Scientist: The target is a phosphopantetheine-binding protein from Roseobacteraceae: MSDTKAAIYTLLGKFAKVDGPVDPDALIFGDGLNMSSISFTEFVLKVEDDFDATIMVEDLGEDIKTAEQLVSTLMEYVEG

The starting nanobody is: QVKLQQSGGGLVQPGGSLRLSCAASESITSFFRTGWYRQAPGNQRELVATITLRGRINYADSVKGRFTISRDNAKNTVYLQMNNLEPGDTAVYYCNLEIIIEPFKTENYWGQGTQVTVSS

Predicted complex (target, then binder):
């Protein structure tokens, strides 16, 4: 796992208020991380700020449900 | 529903300046991203400038160094200062407020549009 990917996971855990490492298979909403739209917004804004990226939220895949799916997609904006 | 009221457009000579304003009916510090877009006749609406909740600013290349986006959170107002205007800046300018309603969906609110005309 790259340093960048690990950093994004750390941020995700922070804004999702997870105790310990984020489970890559956890759902972002619902019974997984249970993130609110506000927490997700703050997470996205922090990723943009830390990595000088512009994330087009509506262009993220329609079927993103798990932490790994989200983080892998965000890597495209951060490294693209 | 959020209401956006724009002002500040008009007719100006090349090299001139204008300041656009966009007053929101609700706090603008609740939105993911706010900014300005423009649409000239026969063209698609294009990004001019955006500012995020955390203050990160993005400009279209064609306006960098000439336009400045800012906000006054106490007045719920976003501004676009346009300096050294060129005929190619002629367009209807729209303010936009964007909120994330789900992780992968946004809702957008648009002002009524303000005409800016730059002609000699």
């Amino acid at each position: 796992m790259s340093d960048t990917k690990a950093a994004i996971y750390t941020l995700l855990g922070k804004f999702a208020k997870v105790d310990g490492p984020v489970d890559p298979d956890a759902l972002i909403f619902g019974d997984g991380l249970n993130m609110s739209s506000i927490s997700f917004t703050e997470f996205v804004l922090k990723v943009e700020d830390d990595f000088d990226a512009t994330i087009m939220v509506e262009d993220l895949g329609e079927d993103i449900k798990t932490a790994e799916q989200l983080v892998s997609t965000l890597m495209e904006y951060v490294e693209g | 529903q959020v209401k956006l009221q724009q002002s500040g457009g008009g007719l100006v000579q090349p090299g001139g300046s204008l300041r656009l304003s966009c007053a929101a009916s609700e706090s603008i510090t609740s939105f993911f991203r706010t900014g300005w877009y423009r649409q000239a006749p026969g063209n698609q609406r294009e990004l001019v400038a955006t500012i995020t909740l955390r203050g990160r600013i993005n400009y279209a290349d064609s306006v960098k160094g000439r336009f400045t986006i800012s906000r006054d959170n106490a007045k719920n107002t976003v501004y676009l200062q346009m300096n050294n205007l060129e005929p190619g800046d002629t367009a209807v300018y729209y303010c936009n407020l964007e909120i994330i309603i789900e992780p992968f969906k946004t809702e957008n609110y648009w002002g009524q549009g303000t005409q800016v005309t730059v002609s000699s």

Colleague: All structures and binding outcomes here are predictions about the interface, with no experiment behind them.

Scientist: Numbering each chain sequentially, binder Phe32 touches target Thr41, Val44, Leu45, Glu48 and Val57. What's the binding outcome of Phe32Met?

Colleague: A predicted improvement, so it becomes the baseline. Methionine keeps target Val44, Leu45 and Val57, and its flexible chain probably fits this hydrophobic patch better than a rigid ring.

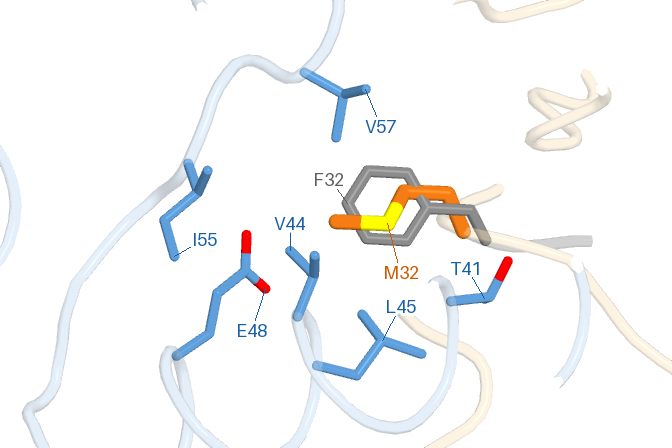
Phe32Met near target Val44, Leu45 and Val57, with the old side chain gray, the new orange and target residues blue. Each close-up shows one of several predicted models, with close polar atoms joined by dashes; a bond that most other predictions lack is treated as absent in the text.

Scientist: Binder Arg56 salt-bridges target Asp52, while Phe104 rests on target Phe40, Leu60 and Ile64. Is Arg56His + Phe104Thr neutral for binding?

Colleague: No, it's predicted to be very detrimental, with no reliable placement. Losing charge, hydrophobic bulk or both could be responsible.

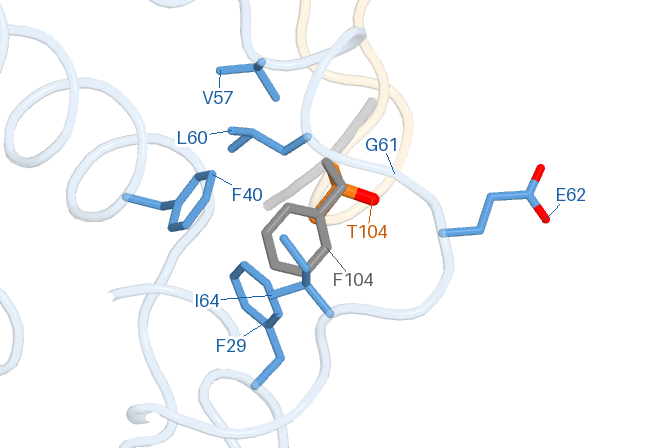
Phe104Thr near target Phe40, Leu60 and Ile64.

Scientist: Pro103 touches target Phe29, and Thr106 meets target Val57 and hydrogen-bonds to Glu58. Does Pro103Ser + Thr106Ile weaken binding?

Colleague: Yes, in the prediction, and the docking is uncertain. Serine may loosen the loop, and isoleucine lacks threonine's hydrogen-bonding hydroxyl.

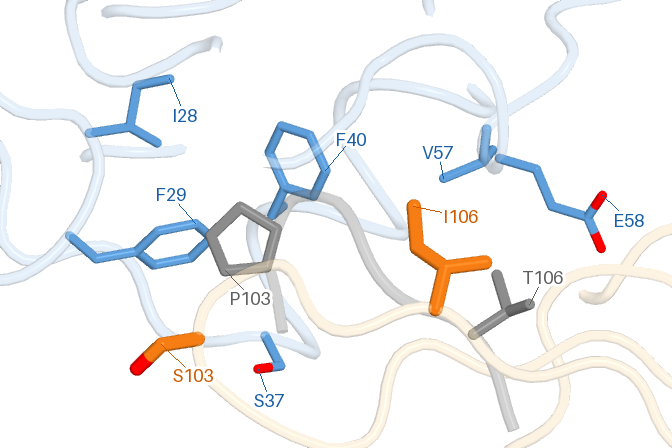
Pro103Ser + Thr106Ile near target Phe29, Val57 and Glu58.

Scientist: Ile100 contacts target Phe40, Thr41 and Val57, and Phe104 shares that Phe40. Would I regret ordering Ile100Val + Phe104Leu?

Colleague: No, predicted binding improves, making this the baseline. Val100 meets target Ser37, Leu104 retains target Phe40, Leu60 and Ile64, and Arg56 gains target Glu48. Smaller hydrophobic side chains may seat the loop better.

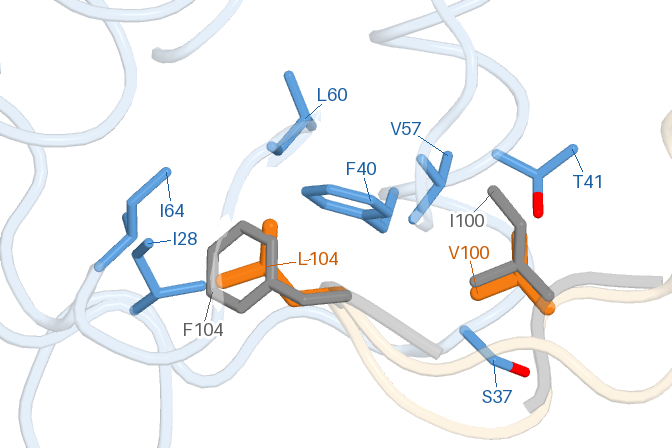
Ile100Val + Phe104Leu near target Ser37, Phe40, Leu60 and Ile64.

Scientist: Arg33 salt-bridges target Glu48, Asn58 grazes target Thr54, and Leu104 covers the target's Phe40 patch. What comes of Arg33Gly + Asn58Gly + Leu104Tyr?

Colleague: A large reduction in predicted binding, with no dependable complex. The missing salt bridge is one plausible cause, though tyrosine may also fit poorly.

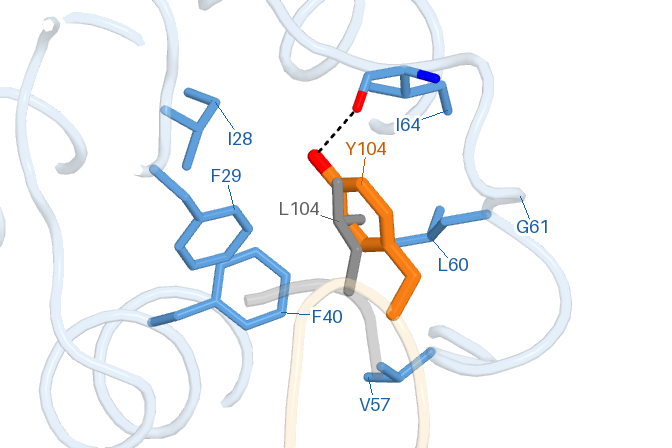
Leu104Tyr near target Phe40, Leu60 and Ile64.

Scientist: Thr52 sits against target Leu45. Is Thr52Ala a neutral change?

Colleague: No, computed binding is far worse. Alanine hardly reaches that leucine, suggesting that threonine's small contact matters, though it may not explain the whole loss.

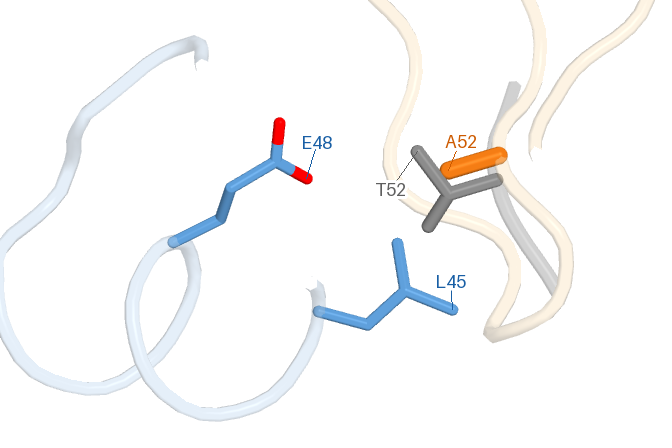
Thr52Ala near target Leu45 and Glu48.

Scientist: Arg56 bonds with target Asp52, Ala53 and Thr54. Asn58 brushes target Thr54, and Glu102 skims target Phe29 and Ser37. Does Arg56Met + Asn58Gln + Glu102Tyr weaken binding?

Colleague: Yes, predicted binding falls sharply, leaving no trustworthy arrangement. Methionine cannot reproduce arginine's polar network, a likely cost, though the other changes may contribute.

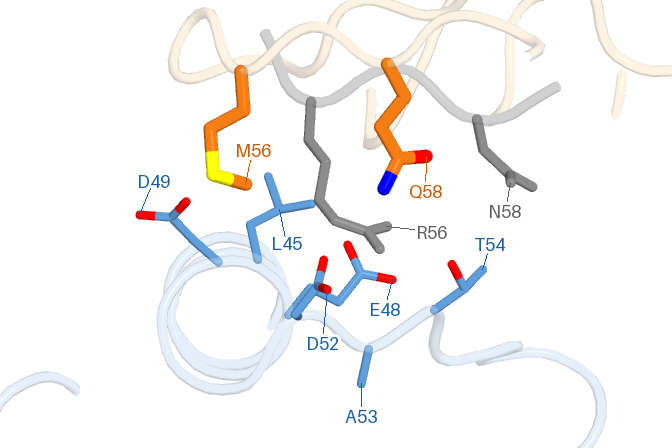
Arg56Met + Asn58Gln near target Asp52, Ala53 and Thr54.

Scientist: Binder Arg33, Thr52 and Arg56 engage target Glu48, Leu45 and Asp52 respectively. Is Arg33Tyr + Thr52Tyr + Arg56His something I'd regret ordering?

Colleague: Probably; modelled binding gets much worse. The nanobody shifts, with both tyrosines meeting target Ile55 and Met56, and histidine meeting target Thr54. Both salt bridges disappear, and Met32 leaves target Thr41, Val44 and Leu45. The new contacts apparently cannot compensate.

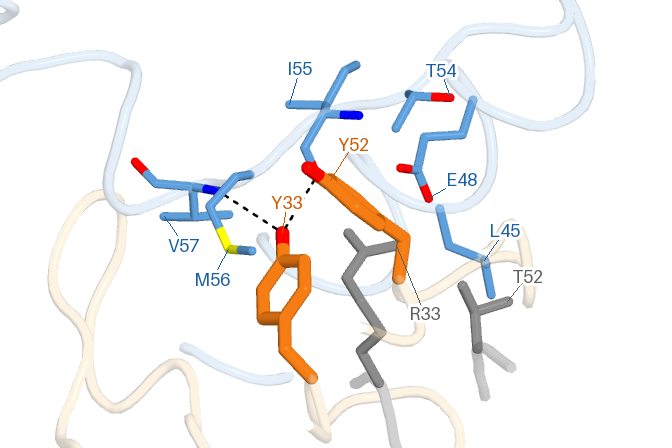
Arg33Tyr + Thr52Tyr near target Leu45, Glu48, Ile55 and Met56.

Scientist: Met32 occupies the target's Val44 patch, Val100 touches target Ser37, and Glu102 barely reaches that serine. What's the outcome of Met32Tyr + Val100Trp + Glu102Gly?

Colleague: A steep drop in expected binding, with the placement unresolved. Large rings may crowd positions where smaller residues did well, and glycine may slacken the loop.

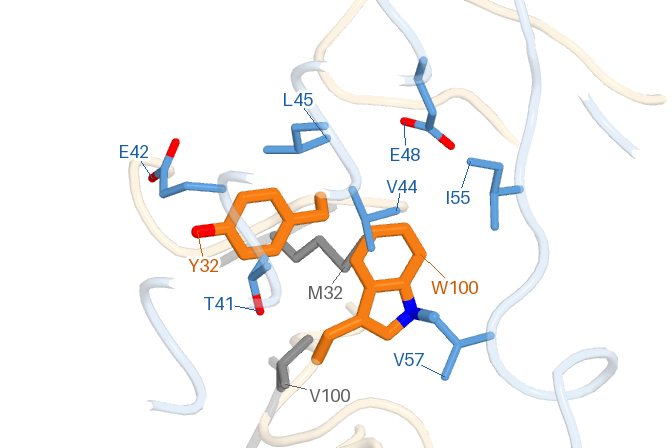
Met32Tyr + Val100Trp near target Thr41, Val44, Leu45 and Val57.

Scientist: Ile101 grazes target Ser37, while Pro103 nestles against target Phe29, Met35, Ser36 and Phe40. Is Ile101Leu + Pro103Arg neutral?

Colleague: No, it's strongly detrimental in the prediction. Leu101 gains a backbone hydrogen bond to target Ser37, but Arg103 only skims target Phe29, and Leu104 loses target Leu60. Arginine probably suits this largely nonpolar surface poorly.

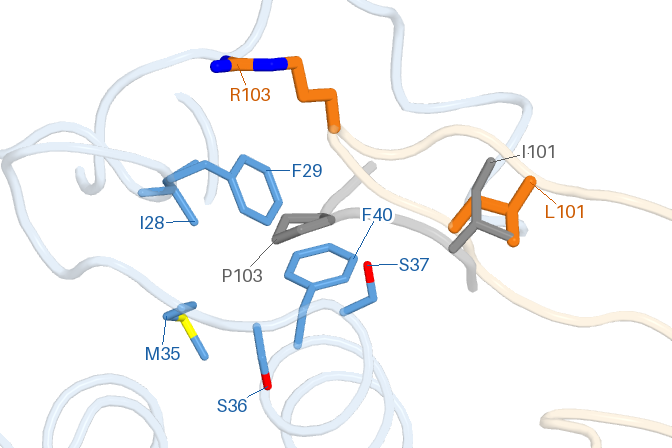
Ile101Leu + Pro103Arg near target Phe29, Met35, Ser37 and Phe40.

Scientist: Leu53 contacts target Leu45, while binder Glu98 and Asn108 lightly touch target Met56 and Glu58 respectively. Does Leu53Ser + Glu98Ser + Asn108His weaken binding?

Colleague: No, it strengthens predicted binding and becomes the baseline. His108 hydrogen-bonds to target Glu58, while the serines make little or no contact. The new bond may help, as may removing a negative charge near an acidic surface.

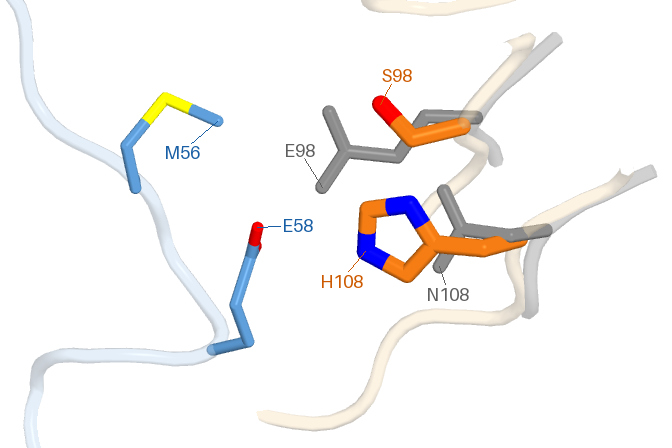
Glu98Ser + Asn108His near target Met56 and Glu58.

Scientist: Arg56 now lies along target Glu48 and bonds with Asp52, Ala53 and Thr54. Would I regret ordering Arg56Trp?

Colleague: Probably; predicted binding is far worse, and no convincing complex emerges. This change stands alone, suggesting that a bulky, uncharged ring cannot replace arginine's salt bridge and hydrogen bonds.

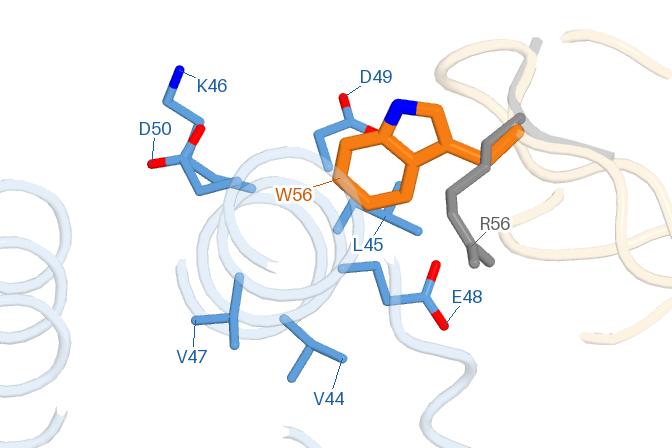
Arg56Trp laid onto the baseline's pose, near target Leu45, Glu48 and Asp49.

Scientist: Arg33 pairs with target Glu48, bonds to the target's Ile55 backbone and touches its Met56. What does Arg33Tyr do alone?

Colleague: It greatly reduces computed binding. Tyrosine preserves the latter contacts but loses the salt bridge, and Pro103 slips off target Met35 and Ser36. The charge pair therefore looks important.

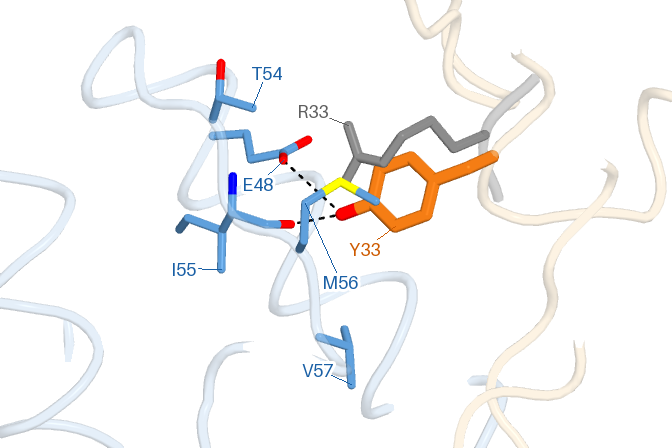
Arg33Tyr near target Glu48, Ile55 and Met56.

Scientist: Arg54 salt-bridges target Glu42 and Asp49, Asn58 now hydrogen-bonds to target Thr54, and Leu104 covers the target's Phe40 patch. Is Arg54Val + Asn58Asp + Leu104Met neutral?

Colleague: No, it's predicted to be detrimental. Asp58 keeps the hydrogen bond and Met104 adds target Leu70, but Val54 retains only target Leu45. The lost salt bridges probably outweigh the added packing.

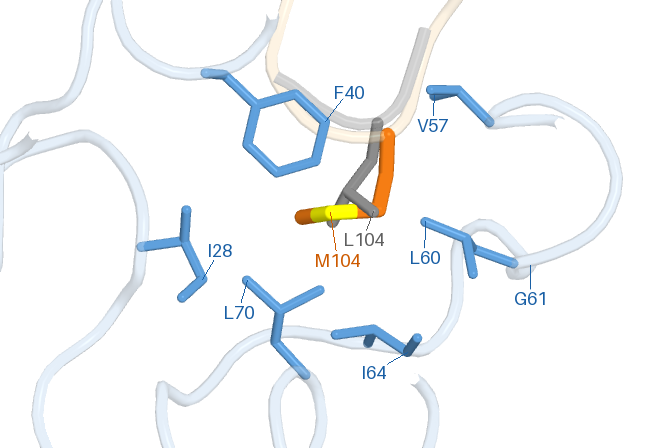
Leu104Met near target Phe40, Leu60, Ile64 and Leu70.

Scientist: Starting from those same Arg54 and Asn58 contacts, does Arg54Lys + Asn58Val weaken binding?

Colleague: Yes, it's expected to. Lysine pairs with target Glu42 but misses Asp49, and valine loses the hydrogen bond to target Thr54. Either loss could explain it.

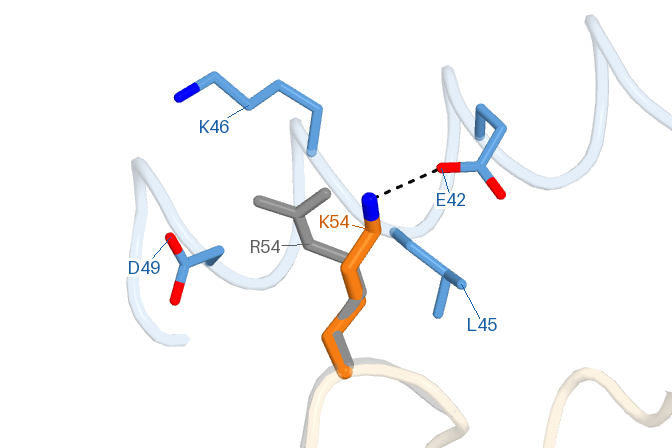
Arg54Lys near target Glu42, Leu45 and Asp49.

Scientist: Binder Arg56 and Asn58 both hydrogen-bond to target Thr54. Is Arg56Lys + Asn58Gly a mutant I'd regret?

Colleague: Probably; modelled binding gets worse. Lysine keeps the salt bridge to target Asp52, but neither position holds target Thr54, so preserving charge seems insufficient.

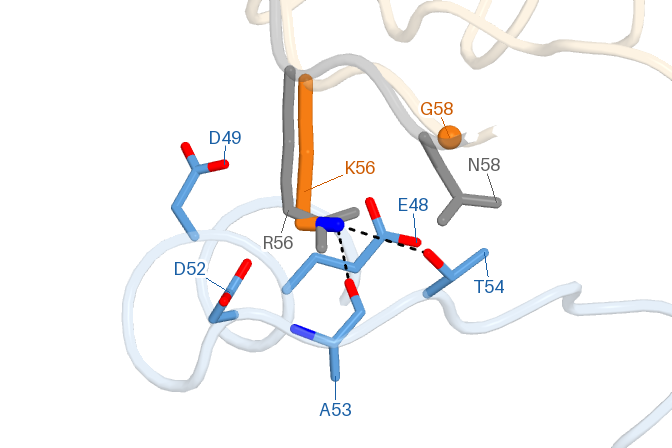
Arg56Lys + Asn58Gly near target Asp52, Ala53 and Thr54.

Scientist: Binder Val100 and, faintly, Glu102 touch target Ser37, while Pro103 meets target Met35, Ser36 and Phe40. What's the outcome of Val100Asn + Glu102Ser + Pro103Ile?

Colleague: A reduction in predicted binding. Asn100 hydrogen-bonds to target Thr41 and Ile103 adds target Ile28 and Phe29, while Thr106 loses target Val57. These contacts don't clearly explain the decline.

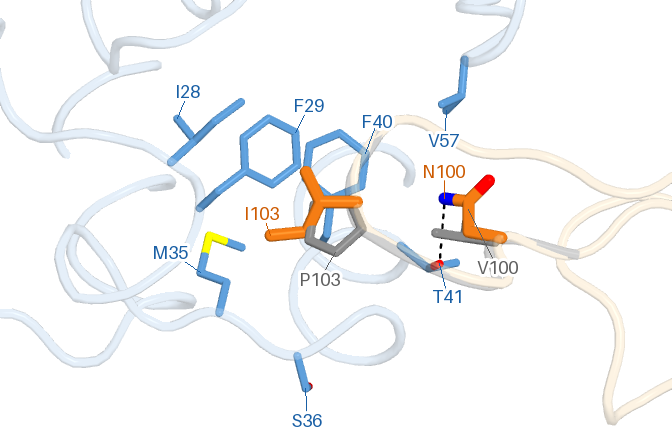
Val100Asn + Pro103Ile near target Ile28, Phe29, Phe40 and Thr41.

Scientist: Binder Arg33, Thr52 and His108 contact target Glu48, Leu45 and Glu58 respectively. Is Arg33Lys + Thr52Phe + His108Arg neutral?

Colleague: No, computed binding is much worse, without a credible docking. Lysine may lack the reach, or phenylalanine may crowd the site, but the effects can't be separated.

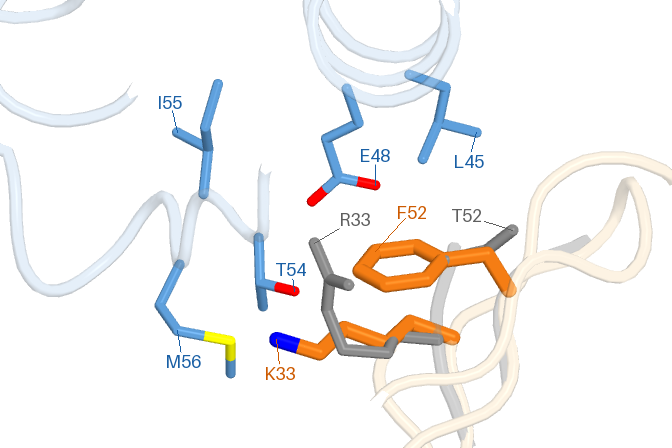
Arg33Lys + Thr52Phe laid onto the baseline's pose, near target Leu45, Glu48 and Ile55.

Scientist: Which design is best overall?

Colleague: The one carrying Phe32Met + Leu53Ser + Glu98Ser + Ile100Val + Phe104Leu + Asn108His. It's predicted to bind far better than the start, with moderate confidence in its interface.

Its sequence is: QVKLQQSGGGLVQPGGSLRLSCAASESITSFMRTGWYRQAPGNQRELVATITSRGRINYADSVKGRFTISRDNAKNTVYLQMNNLEPGDTAVYYCNLSIVIEPLKTEHYWGQGTQVTVSS

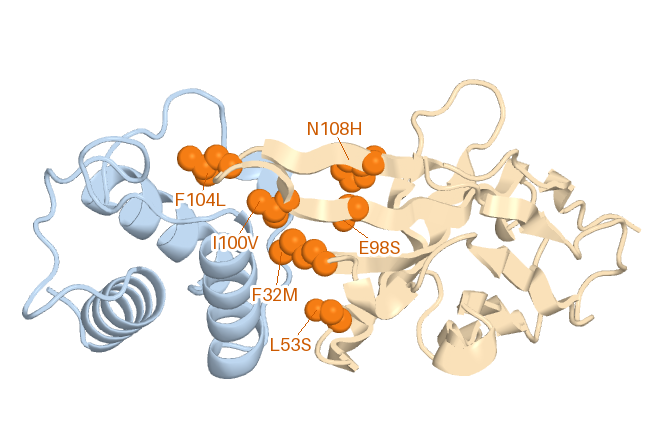
The final complex, with the target pale blue, the binder pale orange and side chains that differ from the start as orange spheres.

Scientist: What does this target want from a binder?

Colleague: The predictions favor arginines facing its acidic residues: binder Arg33 at target Glu48, binder Arg54 at target Glu42 and Asp49, and binder Arg56 at target Asp52. Single changes support Arg33 and Arg56, while the case for Arg54 rests on combined ones.

They also favor modest side chains on the hydrophobic patches: binder Met32 and Thr52 around target Leu45, and binder Pro103 and Leu104 around target Phe40, with a small Val100 in the same binder loop. Binder Asn58 and His108 supply hydrogen bonds to target Thr54 and Glu58.

They argue against replacing those arginines or trimming Thr52 to alanine. With less certainty, since the changes mostly come in groups, they also disfavor large rings at binder positions 32, 52 and 100, and giving up the proline at 103.